How does a small helical protein grip a surface where acidic side chains crowd around exposed nonpolar ones, much of it laid out in loops? Carboxylates and backbone groups give up water when they are buried and usually need new partners, while isoleucine, valine and proline offer surfaces to pack against. This is the problem posed by a site on a bacterial YfhL family 4Fe-4S dicluster ferredoxin. All structures and outcomes here come from computational prediction, and none has been measured in an experiment.

The target sequence: MALMITDECINCDVCEPECPNGAIAQGEEIYVINPKLCTECVGHYATPQCVEVCPVDCIPLNPDVVESKEQLQEKYLKLLAANPAAGSEPTLAK

The starting binder, a minibinder of 88 residues: GPSPEAEARAEMLVERMRRLKKKYGSRAAVFRELKKELKARGLSFLDVHIGYSPADLDEFMAENPEFFSPRMRKRLLRHVERRLRRLQ

Co-folded model of the target and the binder:
């Protein structure tokens, strides 16, 4: 399951550095999550770190990208294989 | 200006945020812990600022730039104003 950031975002800048996959980037108005890179932190943490730090709770599940824990684990492994040195680094390519 | 209660609450918030940053060393940890504390009281981060006029809130945030960037100030003001209009 990928997460998304809603229009409630206040640009506090604390979610981006917490993402182990580098899935979060500043957009024109608010932060944006790249669903191809978001594993909900599966492979890195027990819970999504961006959700835990968001002071306004504006990071819900993305209804257009529904994934099971098993699918998220597979996604993590594919991302790791693309950049095996990264493990927990946001240097994953493409 | 803000009510005396709202101003005192906001000043206590920033003081609390400074203590948390000193203890944990990161802005993310500050927000993580502060969120837990507010949630235990049934409050959101936005609720703390409801007692300010927009101009007073913006000035308060400008005085505390380590916690409130310009992009954050713009969005926070917008959402506080929206919240206040719903309380009418």
């Amino acid at each position: 399951m990928a997460l998304m950031i809603t229009d409630e975002c206040i640009n506090c800048d604390v979610c981006e550095p917490e993402c182990p996959n580098g899935a979060i980037a500043q957009g024109e108005e608010i932060y944006v999550i790249n669903p191809k890179l978001c594993t909900e932190c599966v492979g890195h943490y027990a819970t999504p770190q961006c959700v835990e730090v968001c002071p306004v709770d504006c990071i819900p599940l993305n209804p257009d990208v529904v994934e099971s824990k098993e699918q998220l684990q597979e996604k993590y492994l594919k991302l790791l294989a693309a950049n095996p040195a990264a493990g927990s680094e946001p240097t994953l390519a493409k | 200006g803000p009510s005396p209660e709202a101003e005192a609450r906001a000043e206590m918030l920033v003081e609390r945020m400074r203590r948390l940053k000193k203890k944990y060393g990161s802005r993310a940890a500050v927000f993580r812990e502060l969120k837990k504390e507010l949630k235990a009281r049934g409050l959101s981060f936005l609720d703390v600022h409801i007692g300010y006029s927009p101009a007073d809130l913006d000035e308060f945030m400008a005085e505390n730039p380590e916690f409130f960037s310009p992009r954050m100030r713009k969005r926070l003001l917008r959402h506080v104003e929206r919240r206040l209009r719903r309380l009418q």

Every mutation is in the binder, and each candidate is built on the best design so far and compared with it.

What does R32→K do? In the binder's second helix, R32 forms salt bridges with the target's E18 and E52, hydrogen-bonds to Q49 and packs against V53.

Prediction: Computed binding is about the same, and R32 stays. Lysine rests against the target's E52 and V53 without the salt bridges or the hydrogen bond. The arginine's polar network seems to contribute less than its appearance suggests.

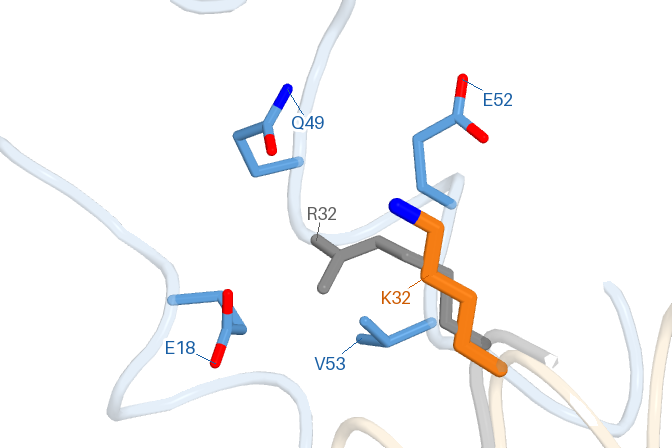
R32→K beside the target's E18, Q49, E52 and V53, with the old side chain gray, the new one orange and target residues blue. The close-ups each come from a single predicted structure, whose polar contacts are dashed; the text counts only contacts that most of the models share.

What follows from F45→G? This phenylalanine, in the third helix, lies against the target's I10 and P55.

Prediction: Predicted binding is weaker, so F45 is retained. Glycine only grazes the target's P55, and elsewhere binder F31 loses its contact with C12 and binder R32 its hydrogen bond to Q49. Removing the ring probably uncovers a nonpolar patch, and glycine may also loosen the helix.

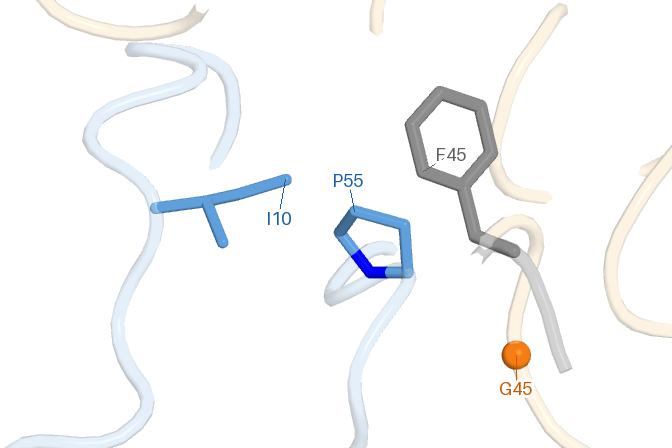
F45→G with the target's I10 and P55.

How does R27→I/K35→L fare? Both positions are in the second helix. R27 hydrogen-bonds to the target's C12 backbone and packs on V14, while K35 hydrogen-bonds to the backbone of V51 and C54 and forms a salt bridge with D57.

Prediction: The pair is predicted to impair binding and is dropped. Isoleucine still touches the target's V14, and leucine meets V53, C54 and P55, but the polar contacts of both positions vanish. So does the salt bridge from binder R32 to target E52. Nonpolar packing apparently fails to replace these bonds, though neither mutation can be blamed individually.

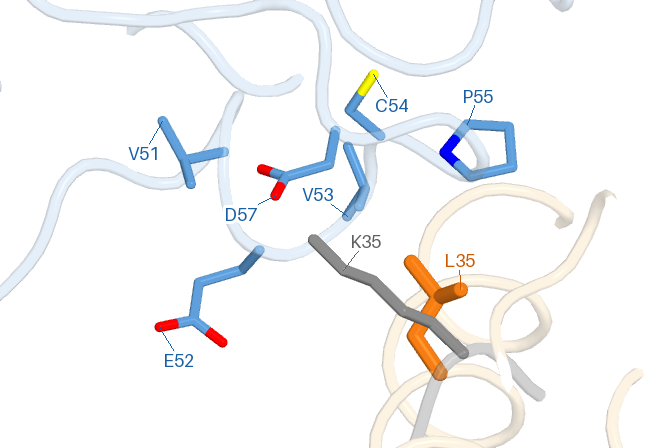
K35→L with the target's V51, E52, V53, C54, P55 and D57.

What is the effect of R71→N/R75→L, in the fifth helix? R71 packs on the target's N11 and Q26 and hydrogen-bonds to N11 and the G27 backbone. R75 hydrogen-bonds to the backbone of D7 and C9, pairs with the charge of D7, and lies against I10, N11 and I30.

Prediction: The predicted effect is negative, and both arginines remain. The candidate cannot be placed reliably on the target, so its new contacts are unknown. Shorter, neutral side chains plausibly lack the reach and charge these acidic loops call for, but the share of each mutation is unresolved.

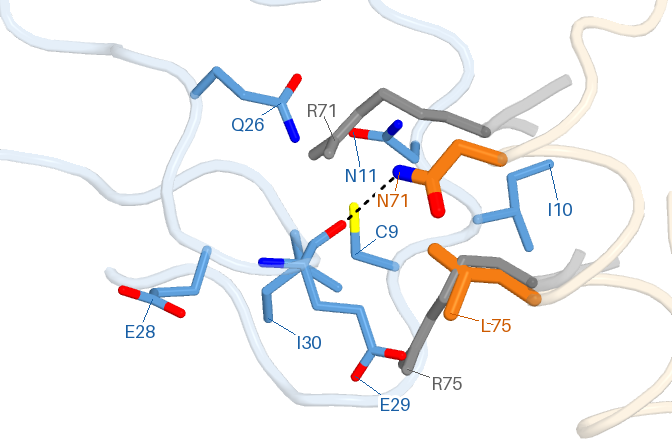
R71→N/R75→L with the target's C9, I10, N11, Q26, E28, E29 and I30.

What happens with A28→L? The alanine sits in the second helix, touching the target's E18.

Prediction: Predicted binding is essentially unchanged, and A28 stays. Leucine packs on the target's V14 and V53 instead. Binder K35 gains contact with P55 while binder F31 loses C12, so the gains and losses may simply cancel.

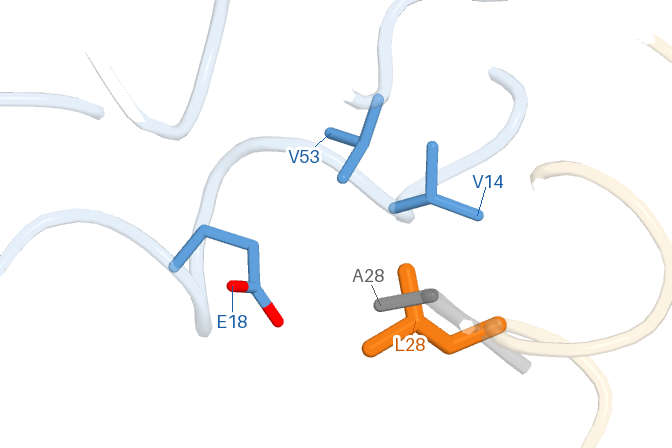
A28→L with the target's V14, E18 and V53.

What does R32→H do to the complex? It puts a shorter, mostly neutral ring in place of the arginine that reaches the target's E18, Q49, E52 and V53.

Prediction: The modelled interface is about as good as before, and the mutation is not adopted. Histidine keeps only the packing on the target's V53. Binder K35 picks up P55, while binder A28 and F31 lose E18 and C12, respectively. As with lysine, the salt bridges at this position appear dispensable.

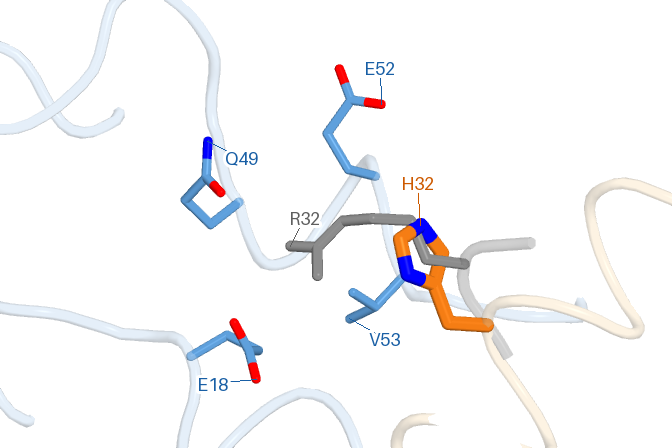
R32→H with the target's E18, Q49, E52 and V53.

How does F31→Y compare? In the second helix, F31 covers the target's C12, V14 and P55.

Prediction: Computed binding holds steady, and F31 is kept. Tyrosine packs on the target's V14 and P55 but no longer on C12, and its hydroxyl finds no hydrogen bond on the target. The aromatic ring common to both residues probably does the useful work.

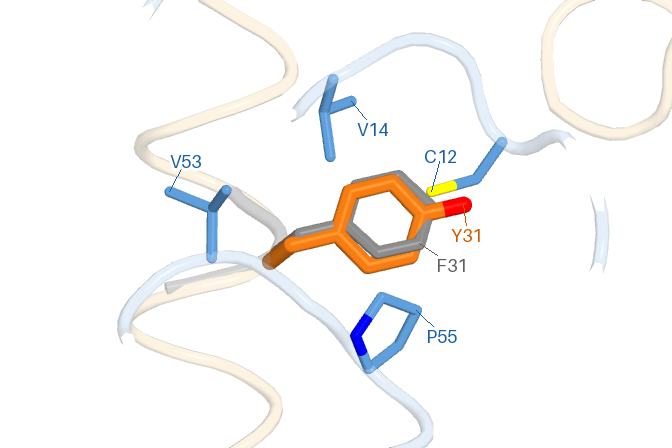
F31→Y with the target's C12, V14, V53 and P55.

What comes of R32→W/K35→A? Binder R32 engages the target's E18, Q49, E52 and V53, and K35, a helical turn away, bonds to D57 and the backbone of V51 and C54.

Prediction: Computed binding goes down, and the pair is discarded. Tryptophan touches only the target's V53, and alanine only P55. New contacts appear, with binder K39 against D57 and a backbone-to-backbone hydrogen bond from binder F45 to P55, but evidently do not compensate. Since position 32 tolerates other residues, losing K35 is a reasonable suspect, although tryptophan's bulk could also be responsible.

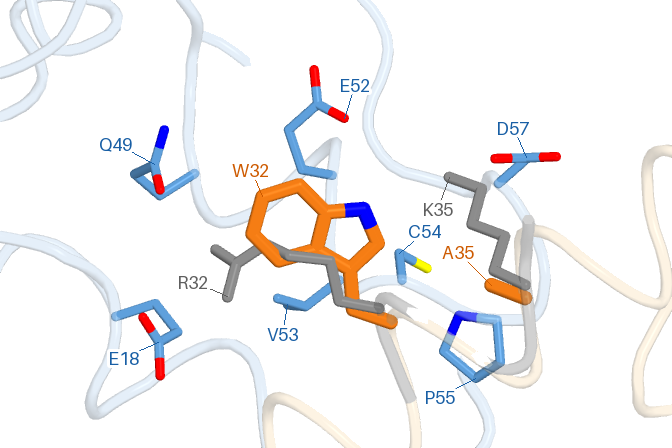
R32→W/K35→A with the target's E18, Q49, E52, V53, C54, P55 and D57.

What does H79→Q bring? This fifth-helix histidine hydrogen-bonds to the backbone of the target's D7 and E8 and packs on E8.

Prediction: The mutation is predicted to improve binding, and this candidate becomes the best design so far. Glutamine gives up the hydrogen bond to the target's E8, keeps the one to D7, and packs on I10 as well as E8. A flexible side chain may fit this loop more comfortably than a rigid ring.

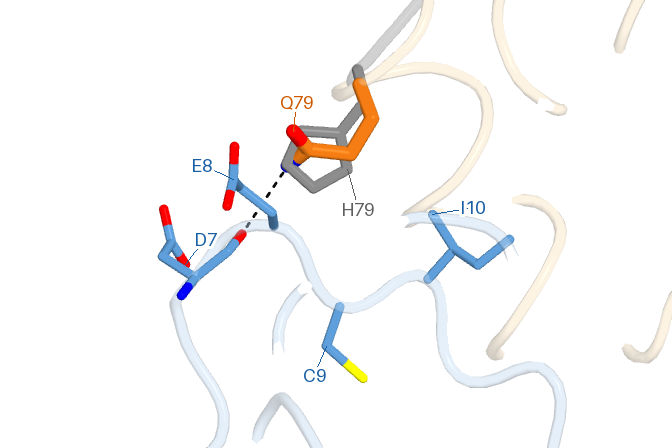
H79→Q with the target's D7, E8, C9 and I10.

What about Q79→E? The glutamine now hydrogen-bonds to the target's D7 backbone and rests on E8 and I10.

Prediction: The predicted effect is neutral, and Q79 stays. Glutamate loses the hydrogen bond but preserves the packing on the target's E8 and I10. That a negative charge is tolerated beside acidic residues suggests that shape matters more here than charge or hydrogen bonding.

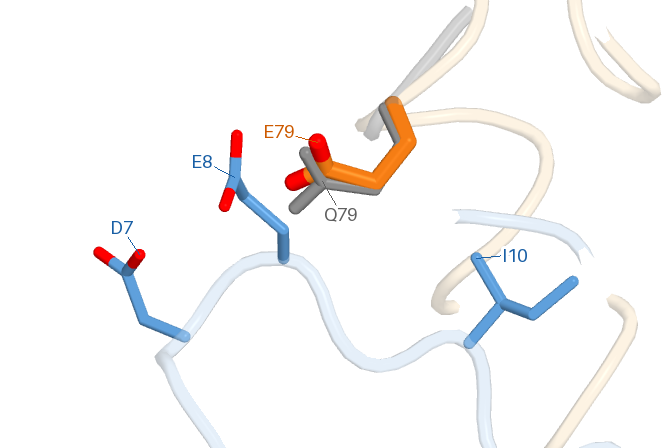
Q79→E with the target's D7, E8 and I10.

How does the design respond to A28→S? The binder's alanine offers only a methyl group to the target's E18.

Prediction: Predicted binding is stronger, and S28 is carried forward alongside Q79. Serine still packs on the target's E18 and now hydrogen-bonds to it and to the V14 backbone. The hydroxyl likely satisfies nearby polar groups while adding very little bulk.

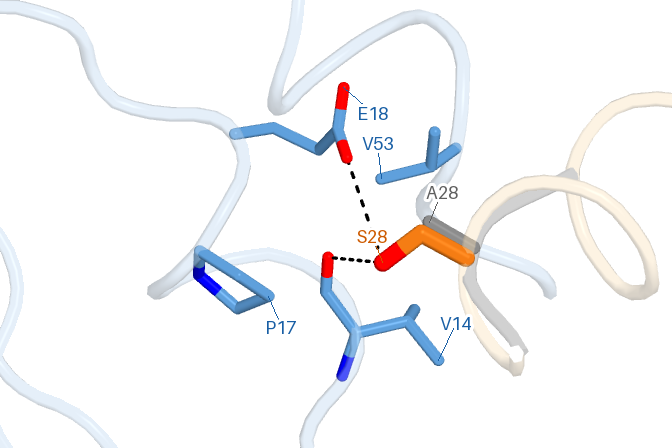
A28→S with the target's V14, P17, E18 and V53.

What is the result of E7→R/Y52→M? Binder E7 lies in the first helix and binder Y52 in a loop, and neither is in sustained contact with the target.

Prediction: Computed binding goes up, and both mutations join the best design so far. Neither new residue makes a lasting contact with the target, so contacts do not explain the gain. A more positive binder might suit an acidic target, or the binder's own packing might change, but the two mutations are not tested separately.

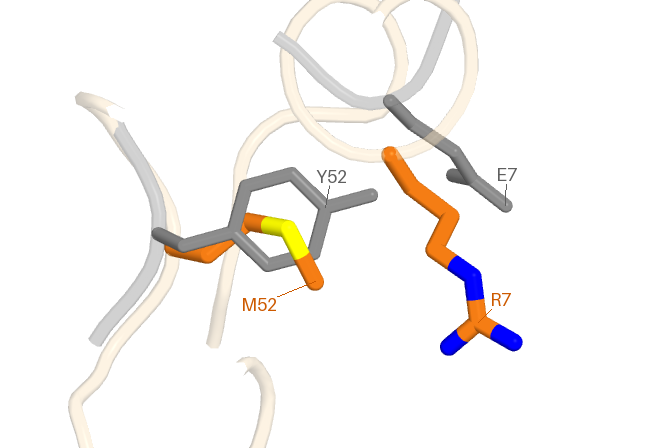
E7→R/Y52→M, with no target residue near enough to be drawn.

Where does A62→S lead? This alanine belongs to the fourth helix and has no regular contact with the target.

Prediction: Predicted binding stays level, and A62 is retained. Serine makes no lasting contact either, so its hydroxyl presumably has nothing to offer the interface.

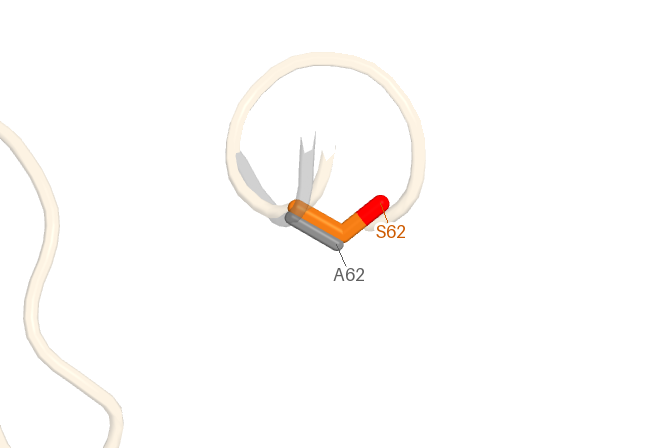
A62→S, with no target residue close enough to show.

What does E66→D do? The glutamate sits in a binder loop and does not consistently touch the target.

Prediction: The modelled interface is about the same, and E66 remains. Aspartate also stays clear of the target. Shortening a side chain here while keeping its charge probably changes little that the target encounters.

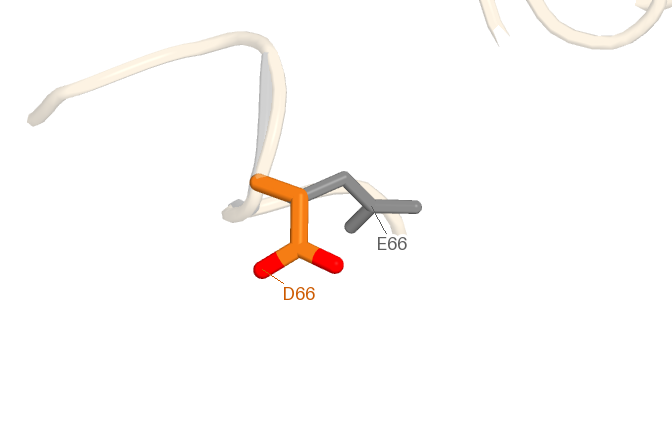
E66→D, with no target residue within drawing range.

How does S28→M turn out? The binder's serine packs on the target's E18 and hydrogen-bonds to it and to the V14 backbone.

Prediction: The modelled interface deteriorates sharply, and S28 is kept. Methionine packs on the target's V14 and E18 without hydrogen bonding, and binder R27 loses its contact with V14. Bulk alone is an incomplete explanation, since leucine is about as good as alanine. The loss of serine's hydrogen bonds, perhaps compounded by an awkward fit against E18, is the likelier cause.

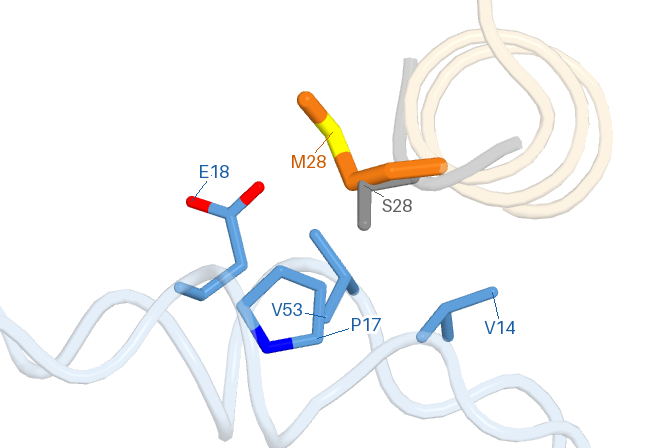
S28→M with the target's V14, P17, E18 and V53.

What follows from L13→F/S69→P? Binder L13, in the first helix, has no persistent target contact, and S69, in a loop, only brushes the target's N11 and D13.

Prediction: Computed binding shows no clear change, and neither mutation is kept. Phenylalanine makes no lasting contact with the target, and proline lightly touches N11, C12 and D13. Such marginal contacts probably count for little.

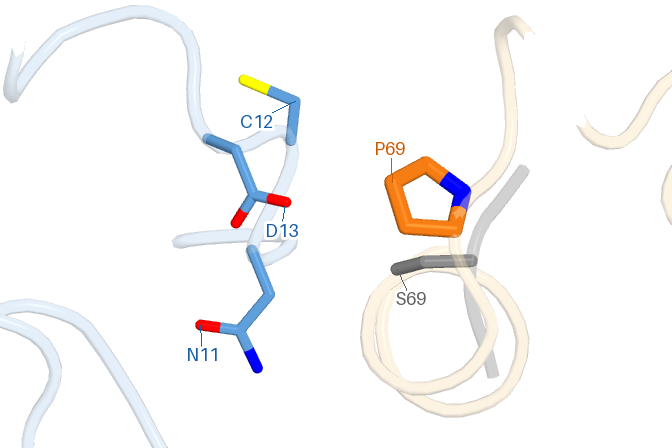
S69→P with the target's N11, C12 and D13.

The best design overall carries E7→R/A28→S/Y52→M/H79→Q. Its predicted binding is far stronger than that of the starting binder, and its interface is modelled with confidence.

Its sequence: GPSPEARARAEMLVERMRRLKKKYGSRSAVFRELKKELKARGLSFLDVHIGMSPADLDEFMAENPEFFSPRMRKRLLRQVERRLRRLQ

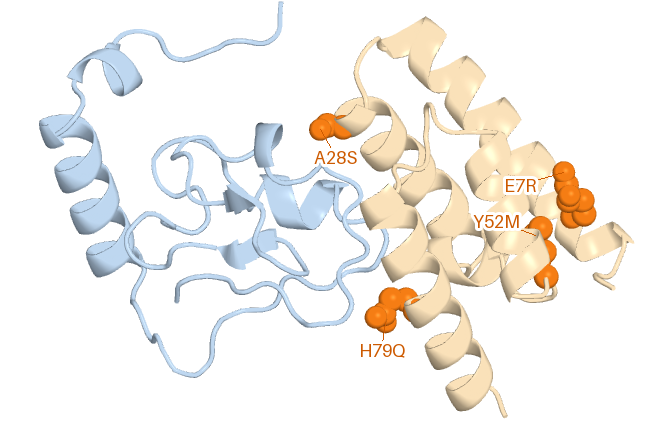
The final complex, with the target pale blue, the binder pale orange and side chains that differ from the start as orange spheres.

For this target, the predictions favor nonpolar packing bordered by basic side chains. Binder F31, F45, L46, M72 and L76 together cover the target's I10, C12, V14, P55 and V56. Position 45 does better with its ring than with glycine, and position 31 accepts either phenylalanine or tyrosine, while the other three are untested.

Around that patch, the predictions favor keeping R27, K35, R71 and R75, long, positive residues that hydrogen-bond to the target's backbone, although the evidence comes only from paired mutations. Binder K35 also pairs with the target's D57, and R75, R78 and R82 converge on its D7. Position 32 is more forgiving, accepting lysine or histidine alone despite the loss of its salt bridges.

At binder position 28, the predictions favor a small hydroxyl-bearing residue, serine, that can bond to the target's E18 and V14 backbone. At position 79 they favor a flexible side chain, glutamine or glutamate, that reaches the target's I10. They also favor R7 and M52 as a pair, for reasons the contacts leave open. They argue against methionine at 28, glycine at 45, and replacing pairs of the basic interface residues with uncharged ones.